Mutations in a nanobody modelled against ribosomal protein uL22

The nanobody covered a surface of uL22, a protein of the bacterial large ribosomal subunit, made up of helical faces and an adjoining loop. All structures and outcomes here are computational predictions, and none was measured at the bench.

Target sequence: MDITSRSNSVKHSPKKLRKVANCVRGLNVNKALSSLRHMDEKGAEIIEKTLSSAIANAGNTEGFNKDMNEVKVKIITVDEGPAQKRFRARAQGRANRIKKRTSHLKIIIG

Starting nanobody: QVQLVESGGGLVQPGRSLRLSCAASGYTSRVDYMAWYRQAPGKQRELVASILLLGSTHYADSVKGRFTISRDNGKNTVYLQMNSLKPEDTAVYYCNVDLNAYWGQGTQVTVSS

Folding the sequences together gives this model.
């Protein structure tokens, strides 16, 4: 039985988040959590929180019988979310646009 | 190896309070998932409450507002504060650590006049 957790519209770029996701894909969840806790990156904090939520969801799911030692990060995907454009005023009348990227994170454990 | 020590059970009158403790030892790292389950005679074991390392909690509907789960991460210890106890809360309470991996021996809670 597979358990899903999502974090949508995360204010962290898909490229940065995928770098961390690739480090934990396929790992046992205990090993994944340990690795994430030792990384000094915002992306690791985001993925740790979502992974911990998946573990809580598993505990709340009737019929989920695996113990944590048997559970792996089966799927972890990062999709591009909505981007936010901002303007900064400049001398001489033109505004600069700044694009802030977001991500949709999905974790499936099992 | 991993050992779980539960304490705090007993016999109390309806409306009173008890606090359960479960200390986990034998771990080399911090525990993420800690929970309390209970099993009444003739019934299946049910989740009462769970707590994650970062503090997020979940409660069964039957205990919301009356029970509070908490943890001391430095001691790998989970607590269950049980207020406004009812006869329906009578059960053996089990500590679970690492989602179904390790179980305590259970502590009896009896609520009876």
């Amino acid at each position: 039985m597979d358990i899903t957790s999502r974090s949508n519209s995360v204010k962290h770029s898909p490229k940065k988040l995928r770098k961390v996701a690739n480090c934990v894909r396929g790992l046992n969840v205990n090993k994944a959590l340990s690795s994430l806790r030792h990384m000094d990156e915002k992306g690791a904090e985001i993925i740790e929180k979502t992974l911990s939520s998946a573990i809580a969801n598993a505990g709340n799911t009737e019929g989920f019988n695996k113990d944590m030692n048997e559970v792996k990060v089966k799927i972890i995907t990062v999709d591009e979310g909505p981007a936010q454009k901002r303007f900064r005023a400049r001398a001489q009348g033109r505004a600069n646009r700044i694009k802030k990227r977001t991500s949709h994170l999905k974790i499936i454990i099992g | 190896q991993v050992q779980l020590v539960e304490s705090g059970g007993g016999l109390v009158q309806p409306g009173r309070s008890l606090r359960l403790s479960c200390a986990a030892s034998g771990y080399t790292s911090r525990v993420d998932y800690m929970a309390w389950y209970r099993q009444a005679p003739g019934k299946q074991r049910e989740l009462v409450a769970s707590i994650l390392l970062l503090g997020s909690t979940h409660y069964a509907d039957s205990v919301k507002g009356r029970f509070t789960i908490s943890r001391d991460n430095g001691k790998n210890t989970v607590y269950l504060q049980m207020n406004s106890l009812k006869p329906e809360d009578t059960a053996v309470y089990y500590c679970n650590v690492d989602l179904n991996a390790y179980w305590g021996q259970g502590t009896q809670v009896t609520v009876s006049s």

Residues are numbered sequentially along each chain, without an antibody numbering scheme. In the starting model, CDR1 and CDR2 lay against the helices around target L33, R37, S52 and I55, while CDR3 met the target from F64 to M68. Each step mutated the parent, meaning the best nanobody up to that point.

Step 1. Following D32E in CDR1 and D98G in CDR3, the complex showed improved predicted binding. Binder E32 kept the aspartate's salt bridge with target R37 and its packing on L33, and reached M68 while giving up a hydrogen bond to S52. Binder D98 had packed on target M68, whereas G98 formed a backbone-to-backbone hydrogen bond with it, perhaps because glycine let the chains approach. Binder Y33 also gained contact with target M68, and framework Y37 and Q44 hydrogen-bonded to target G59 and E62, respectively. Neither mutation could be credited alone, and both were carried forward.

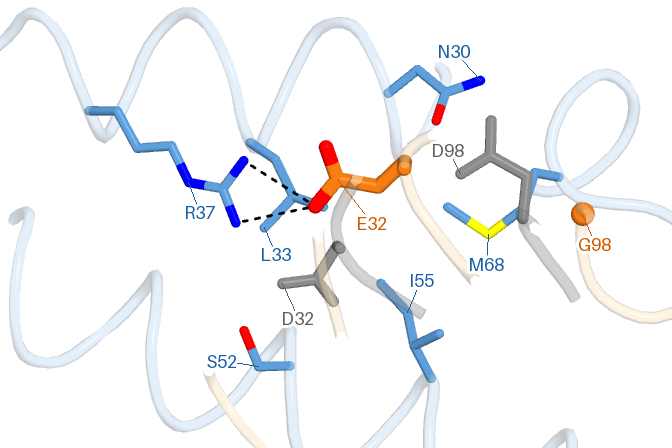
D32E and D98G near target L33, R37 and M68, with old side chains in gray, new ones in orange and target residues in blue. Throughout, dashed lines are the polar contacts of just the one model drawn; some don't hold up in repeat predictions, and the text doesn't count them.

Step 2. Taken on its own, E32N in CDR1 appeared roughly binding-neutral in the prediction. The asparagine lost the salt bridge with target R37 and the packing on L33, but hydrogen-bonded to N30 and still touched M68. One polar partner seemed to substitute for another, suggesting that the salt bridge was not indispensable. The parent kept E32.

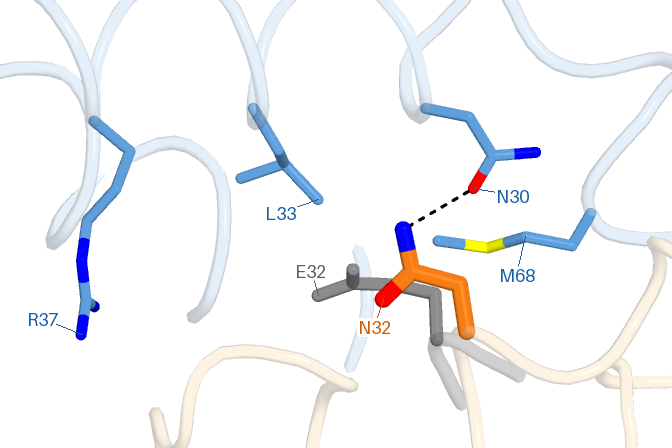
E32N with target N30, L33, R37 and M68.

Step 3. In the variant with E32D in CDR1 and L52F in CDR2, the modelled interaction was greatly weakened. No reliable binding arrangement emerged, so new contacts could not be assessed. In the parent, binder E32 had spanned target L33, R37 and M68, and binder L52 had rested on target S52. This step could not separate the shortening of one side chain from the enlargement of the other, and the pair was discarded.

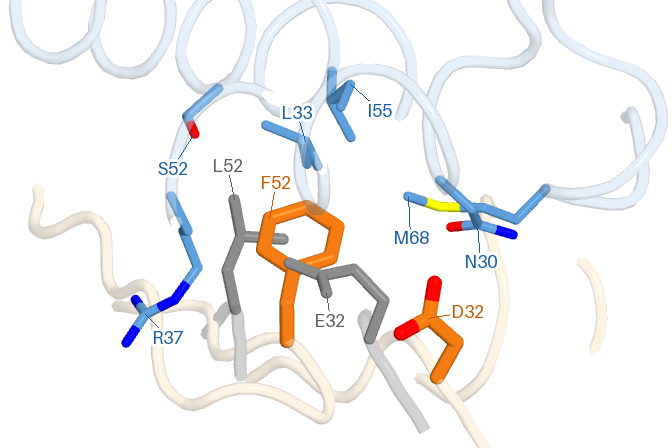
E32D and L52F with target L33, R37, S52 and I55.

Step 4. With N100L in CDR3, the predicted association seemed to deteriorate. The asparagine had hydrogen-bonded to the backbone of target F64 and K66, whereas leucine only packed on N65 and K66. Exposed loop backbone offers polar partners that a hydrocarbon side chain cannot satisfy, which probably explained the decline. N100 was retained.

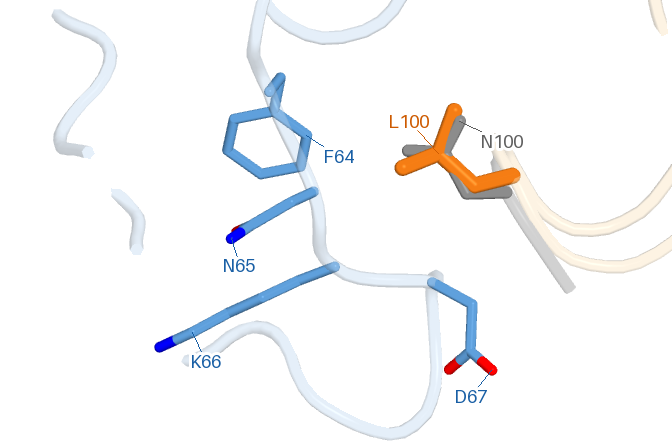
N100L beside the target loop from F64 to D67.

Step 5. V31I in CDR1 was predicted to be an affinity-enhancing change. Neither valine nor isoleucine made a persistent contact with the target. Elsewhere, binder N100 gained packing on target K66 and binder L99 lost it on target A58, but the same shifts had accompanied the neutral step 2. The contacts therefore did not explain the gain. I31 joined the parent.

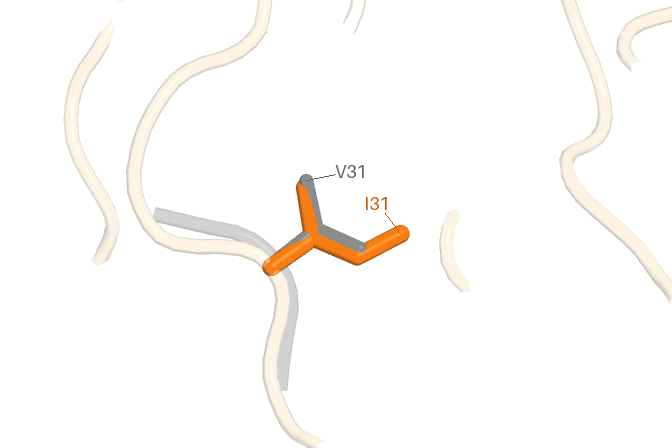
V31I, with no target residue close enough to be drawn.

Step 6. Following L54I in CDR2, the complex showed impaired predicted binding. Isoleucine kept the leucine's packing on target R37 and added E48, while binder L52 lost contact with target I55. Branching closer to the backbone may have shifted the loop in this parent, although the contacts gave no firm explanation. The mutation was not adopted.

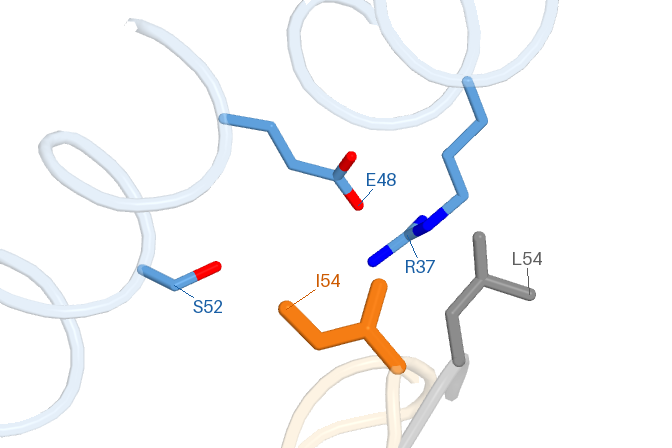
L54I with target R37, E48 and S52.

Step 7. By itself, S50R in CDR2 appeared to disfavor binding strongly in the prediction. The serine had only grazed target A56, and with arginine the nanobody could not be placed with confidence. A long, charged side chain probably found too little room against this part of the helix. The parent was unchanged.

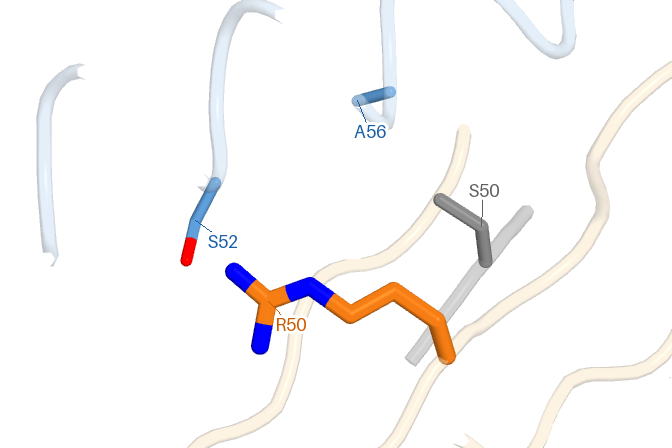
S50R with target S52 and A56.

Step 8. In the A101P variant, altered in CDR3, the computed interaction was much weakened. Alanine had packed on target D67, but proline made no lasting contact. Neighboring binder N100 also lost its hydrogen bonds to the backbone of target F64 and K66 and its packing on N65. Proline restricts backbone geometry and may have bent CDR3 away from the target loop. It was rejected.

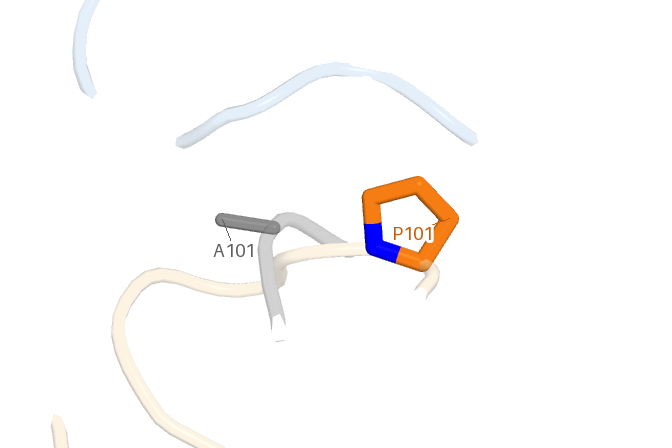
A101P, with the old binder laid onto the new pose and no target residue close enough to be drawn.

Step 9. With L99I in CDR3, the predicted association seemed to deteriorate sharply. The leucine had packed on target D67 and M68, and its replacement left no dependable model of the complex. Because the two residues are similar in size and hydrophobicity, the result suggested that side-chain shape mattered here. L99 stayed.

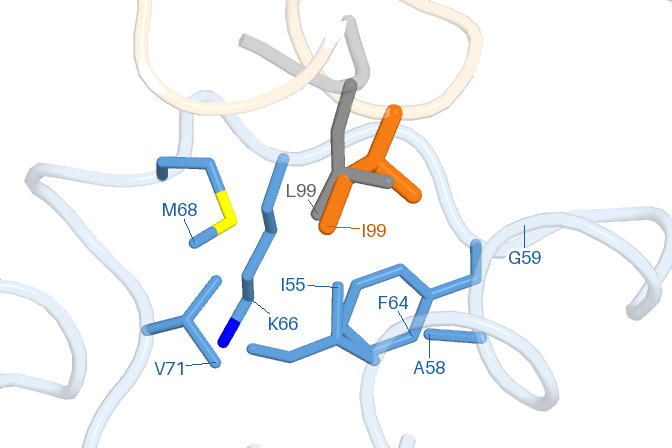
L99I among target I55, F64, K66, M68 and V71.

Step 10. The CDR1 pair R30S and E32D was predicted to be a strongly affinity-reducing change. No trustworthy pose remained. Binder R30 had made no stable target contact, whereas E32 had engaged target L33, R37 and M68. The recurrence of E32D from step 3 cast suspicion on the shorter acid, although it was not tested alone and had been accommodated in the starting design. Neither mutation was kept.

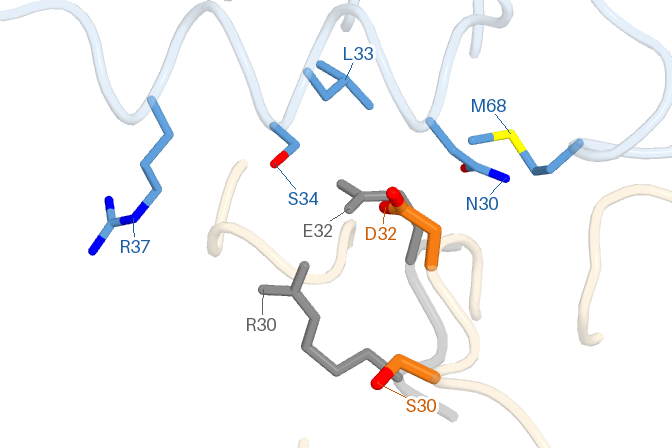
R30S and E32D with target N30, L33, R37 and M68.

Step 11. Following L53Y in CDR2 and N100F in CDR3, the complex showed poorer predicted binding. Binder L53 had brushed target R37, but tyrosine held no consistent contact. F100 packed on target F64 and N65 without the asparagine's hydrogen bonds to the loop backbone, echoing step 4. Binder R30 also came near the like-charged target R37, and binder L52 lost target I55. Any of these could have contributed, and the pair was set aside.

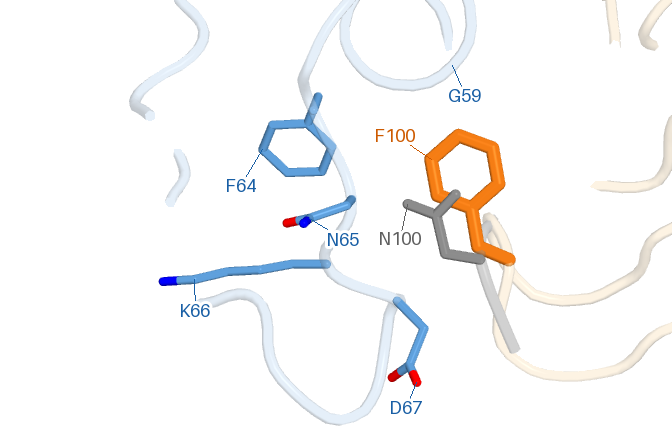
N100F with target F64, N65, K66 and D67.

Step 12. Taken together, R30E in CDR1 and L99S in CDR3 appeared to disfavor predicted binding severely. The variant had no well-defined pose. Binder R30 had lacked a regular partner, while serine removed most of the side chain with which L99 had packed on target D67 and M68. Given step 9, losing the leucine was the likelier cause, though the charge reversal could not be cleared. The parent stood.

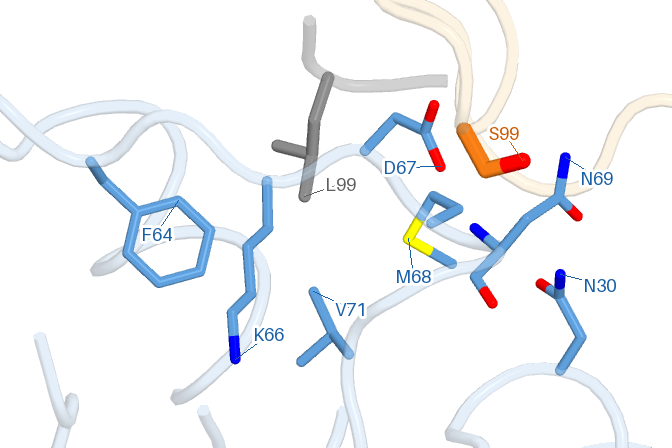
L99S near target F64, D67, M68 and V71, with the variant laid onto the earlier design's pose.

Step 13. In the L52F variant, altered in CDR2, the modelled interaction was strengthened. Phenylalanine kept the leucine's packing on target S52 and I55 and extended to L33, its broad ring plausibly covering more of this largely nonpolar patch. Binder L53 now packed on target R37, binder S56 hydrogen-bonded to target E48, and binder H58 to the backbone of target S53. F52 was carried forward. Its benefit here pointed further toward E32D, or the combination, as the difficulty in step 3.

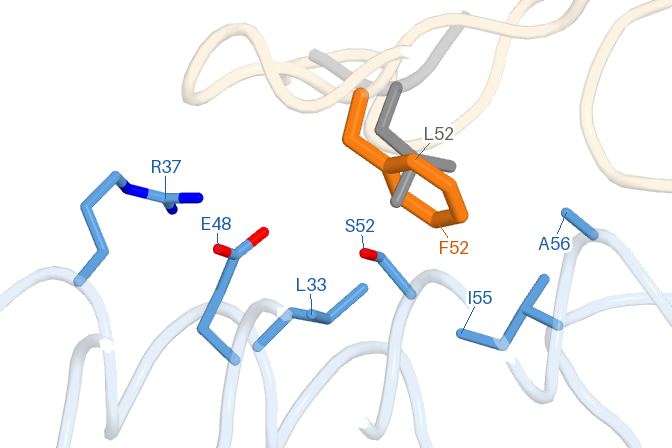
L52F with target L33, S52, I55 and A56.

Step 14. With S50T and L54I in CDR2 and A101Q in CDR3, the predicted association seemed to improve. Each new residue kept its predecessor's partners: T50 lightly touched target A56, I54 packed on target R37 and E48, and Q101 on target D67. Binder E32 gained target N30, and binder L99 exchanged target I55 for F64. These modest shifts did not identify a cause. L54I, unfavorable in step 6, was either suited to the new context or outweighed by its companions. All three entered the parent.

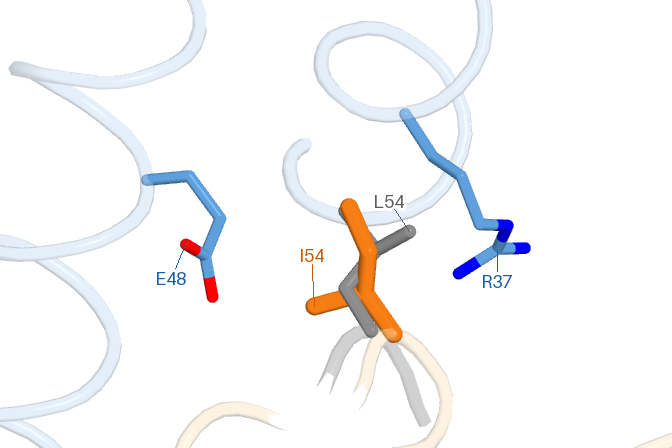
L54I with target R37 and E48.

Step 15. The combination of Y33E in CDR1 with L53I and S56R in CDR2 was predicted to reduce affinity greatly. The complex could no longer be modelled with confidence. In the parent, binder Y33 had packed on target I55 and M68, binder L53 on target R37, and binder S56 had hydrogen-bonded to target E48. Placing a carboxylate against nonpolar residues was a plausible cause, but no mutation was isolated, and none was kept.

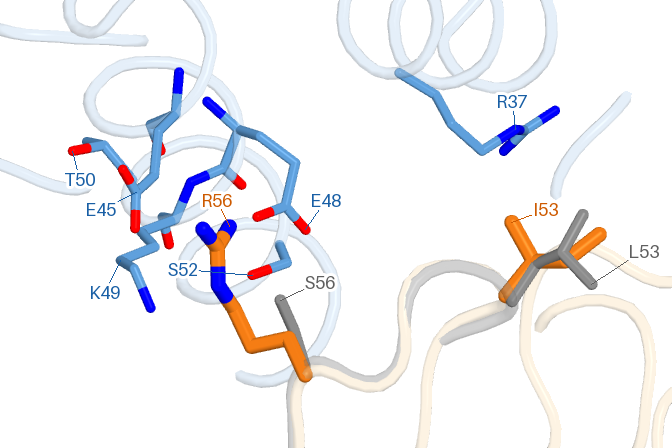
L53I and S56R near target R37, E48, K49 and S52, with the variant laid onto the earlier design's pose.

Step 16. Following F52M in CDR2, the complex showed severely impaired predicted binding. Methionine still touched target L33 but left S52 and I55 for M68, and binder I54 lost its packing on target R37. Hydrophobicity alone seemed insufficient, as the flexible chain did not hold the place on the helix that both leucine and phenylalanine had occupied. F52 remained.

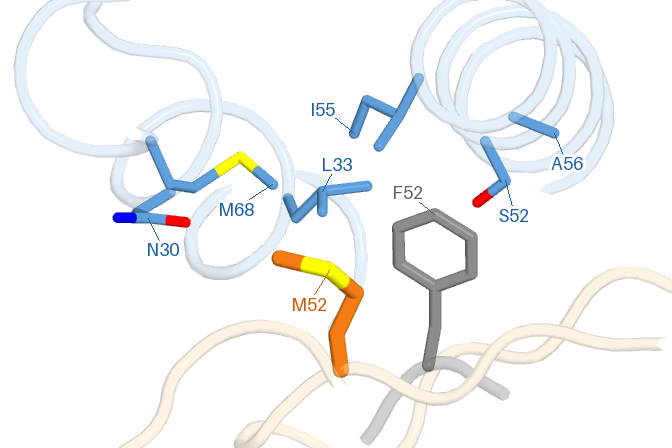
F52M with target L33, S52, I55 and M68.

Step 17. Taken together, Y33D in CDR1 and G98S in CDR3 appeared highly unfavorable for predicted binding. No credible pose was obtained. Both positions had met target M68, Y33 by packing that also covered target I55, and G98 through a backbone hydrogen bond. As in step 15, an acid replaced the aromatic ring, although serine might also have hindered the backbone approach. Both mutations were discarded.

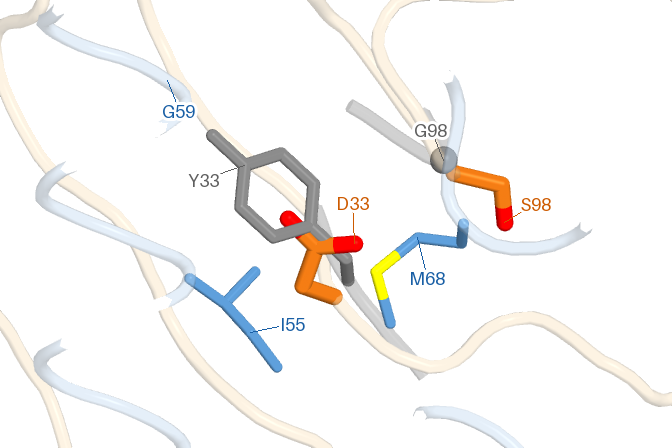
Y33D and G98S near target I55, G59 and M68, with the variant laid onto the earlier design's pose.

Step 18. In the variant with R30I in CDR1 and L53F in CDR2, the computed interaction was strengthened. Binder R30 had lain close to the like-charged target R37, which I30 merely skimmed. F53 packed on that arginine as leucine had, and binder L99 returned from target F64 to I55. Relief of charge repulsion and an aromatic face against arginine were both plausible benefits, but they were not separated. Both mutations were kept.

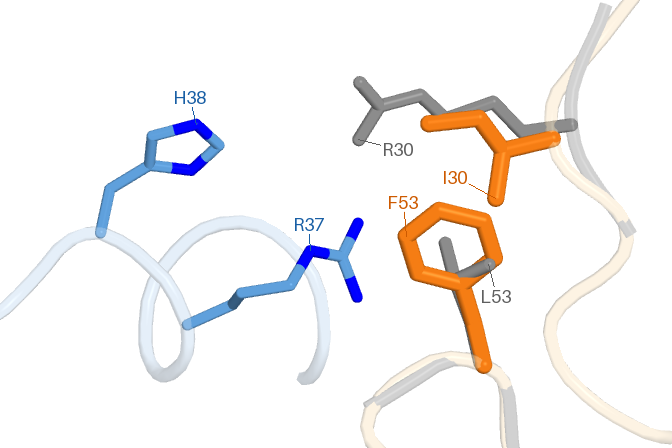
R30I and L53F with target R37 and H38.

The step 18 variant was the best overall, with a confidently modelled interface and far better predicted binding than the start. It carried R30I, V31I, D32E, S50T, L52F, L53F, L54I, D98G and A101Q.

Final nanobody: QVQLVESGGGLVQPGRSLRLSCAASGYTSIIEYMAWYRQAPGKQRELVATIFFIGSTHYADSVKGRFTISRDNGKNTVYLQMNSLKPEDTAVYYCNVGLNQYWGQGTQVTVSS

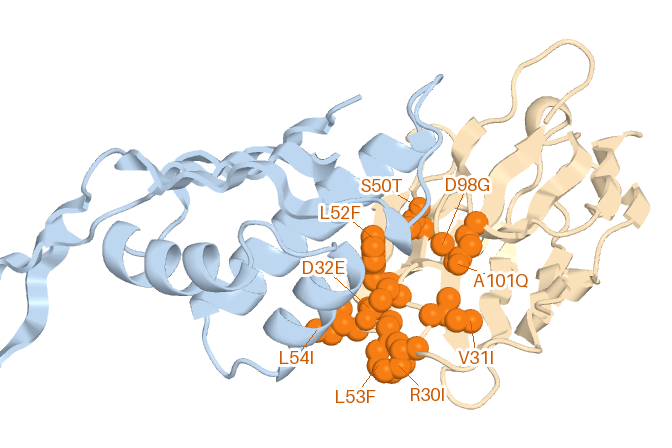
The final complex, with the target in pale blue, the binder in pale orange and side chains that differ from the start as orange spheres.

On the target's helices, the predictions favored aromatic cover of the nonpolar surface, with binder F52 on target L33, S52 and I55, and binder Y33 on target I55 and M68. Target R37 was best served by a salt bridge from binder E32 and packing from F53 and I54, with no positive charge at binder position 30, although asparagine did about as well at position 32. Binder S56 and H58 added hydrogen bonds to target E48 and S52, respectively, and a small residue suited binder position 50.

Along target F64 to M68, the predictions favored a closely fitted CDR3: glycine at 98 for backbone pairing with target M68, leucine at 99 for packing, asparagine at 100 for hydrogen bonds to the loop backbone, and alanine or glutamine at 101 against target D67. The clearest binder substitutions to avoid were arginine at 50, methionine at 52, isoleucine at 99, leucine at 100 and proline at 101. Aspartate at 32, acids at 33, serine at 99 and phenylalanine at 100 also looked unfavorable, but were introduced only alongside other mutations.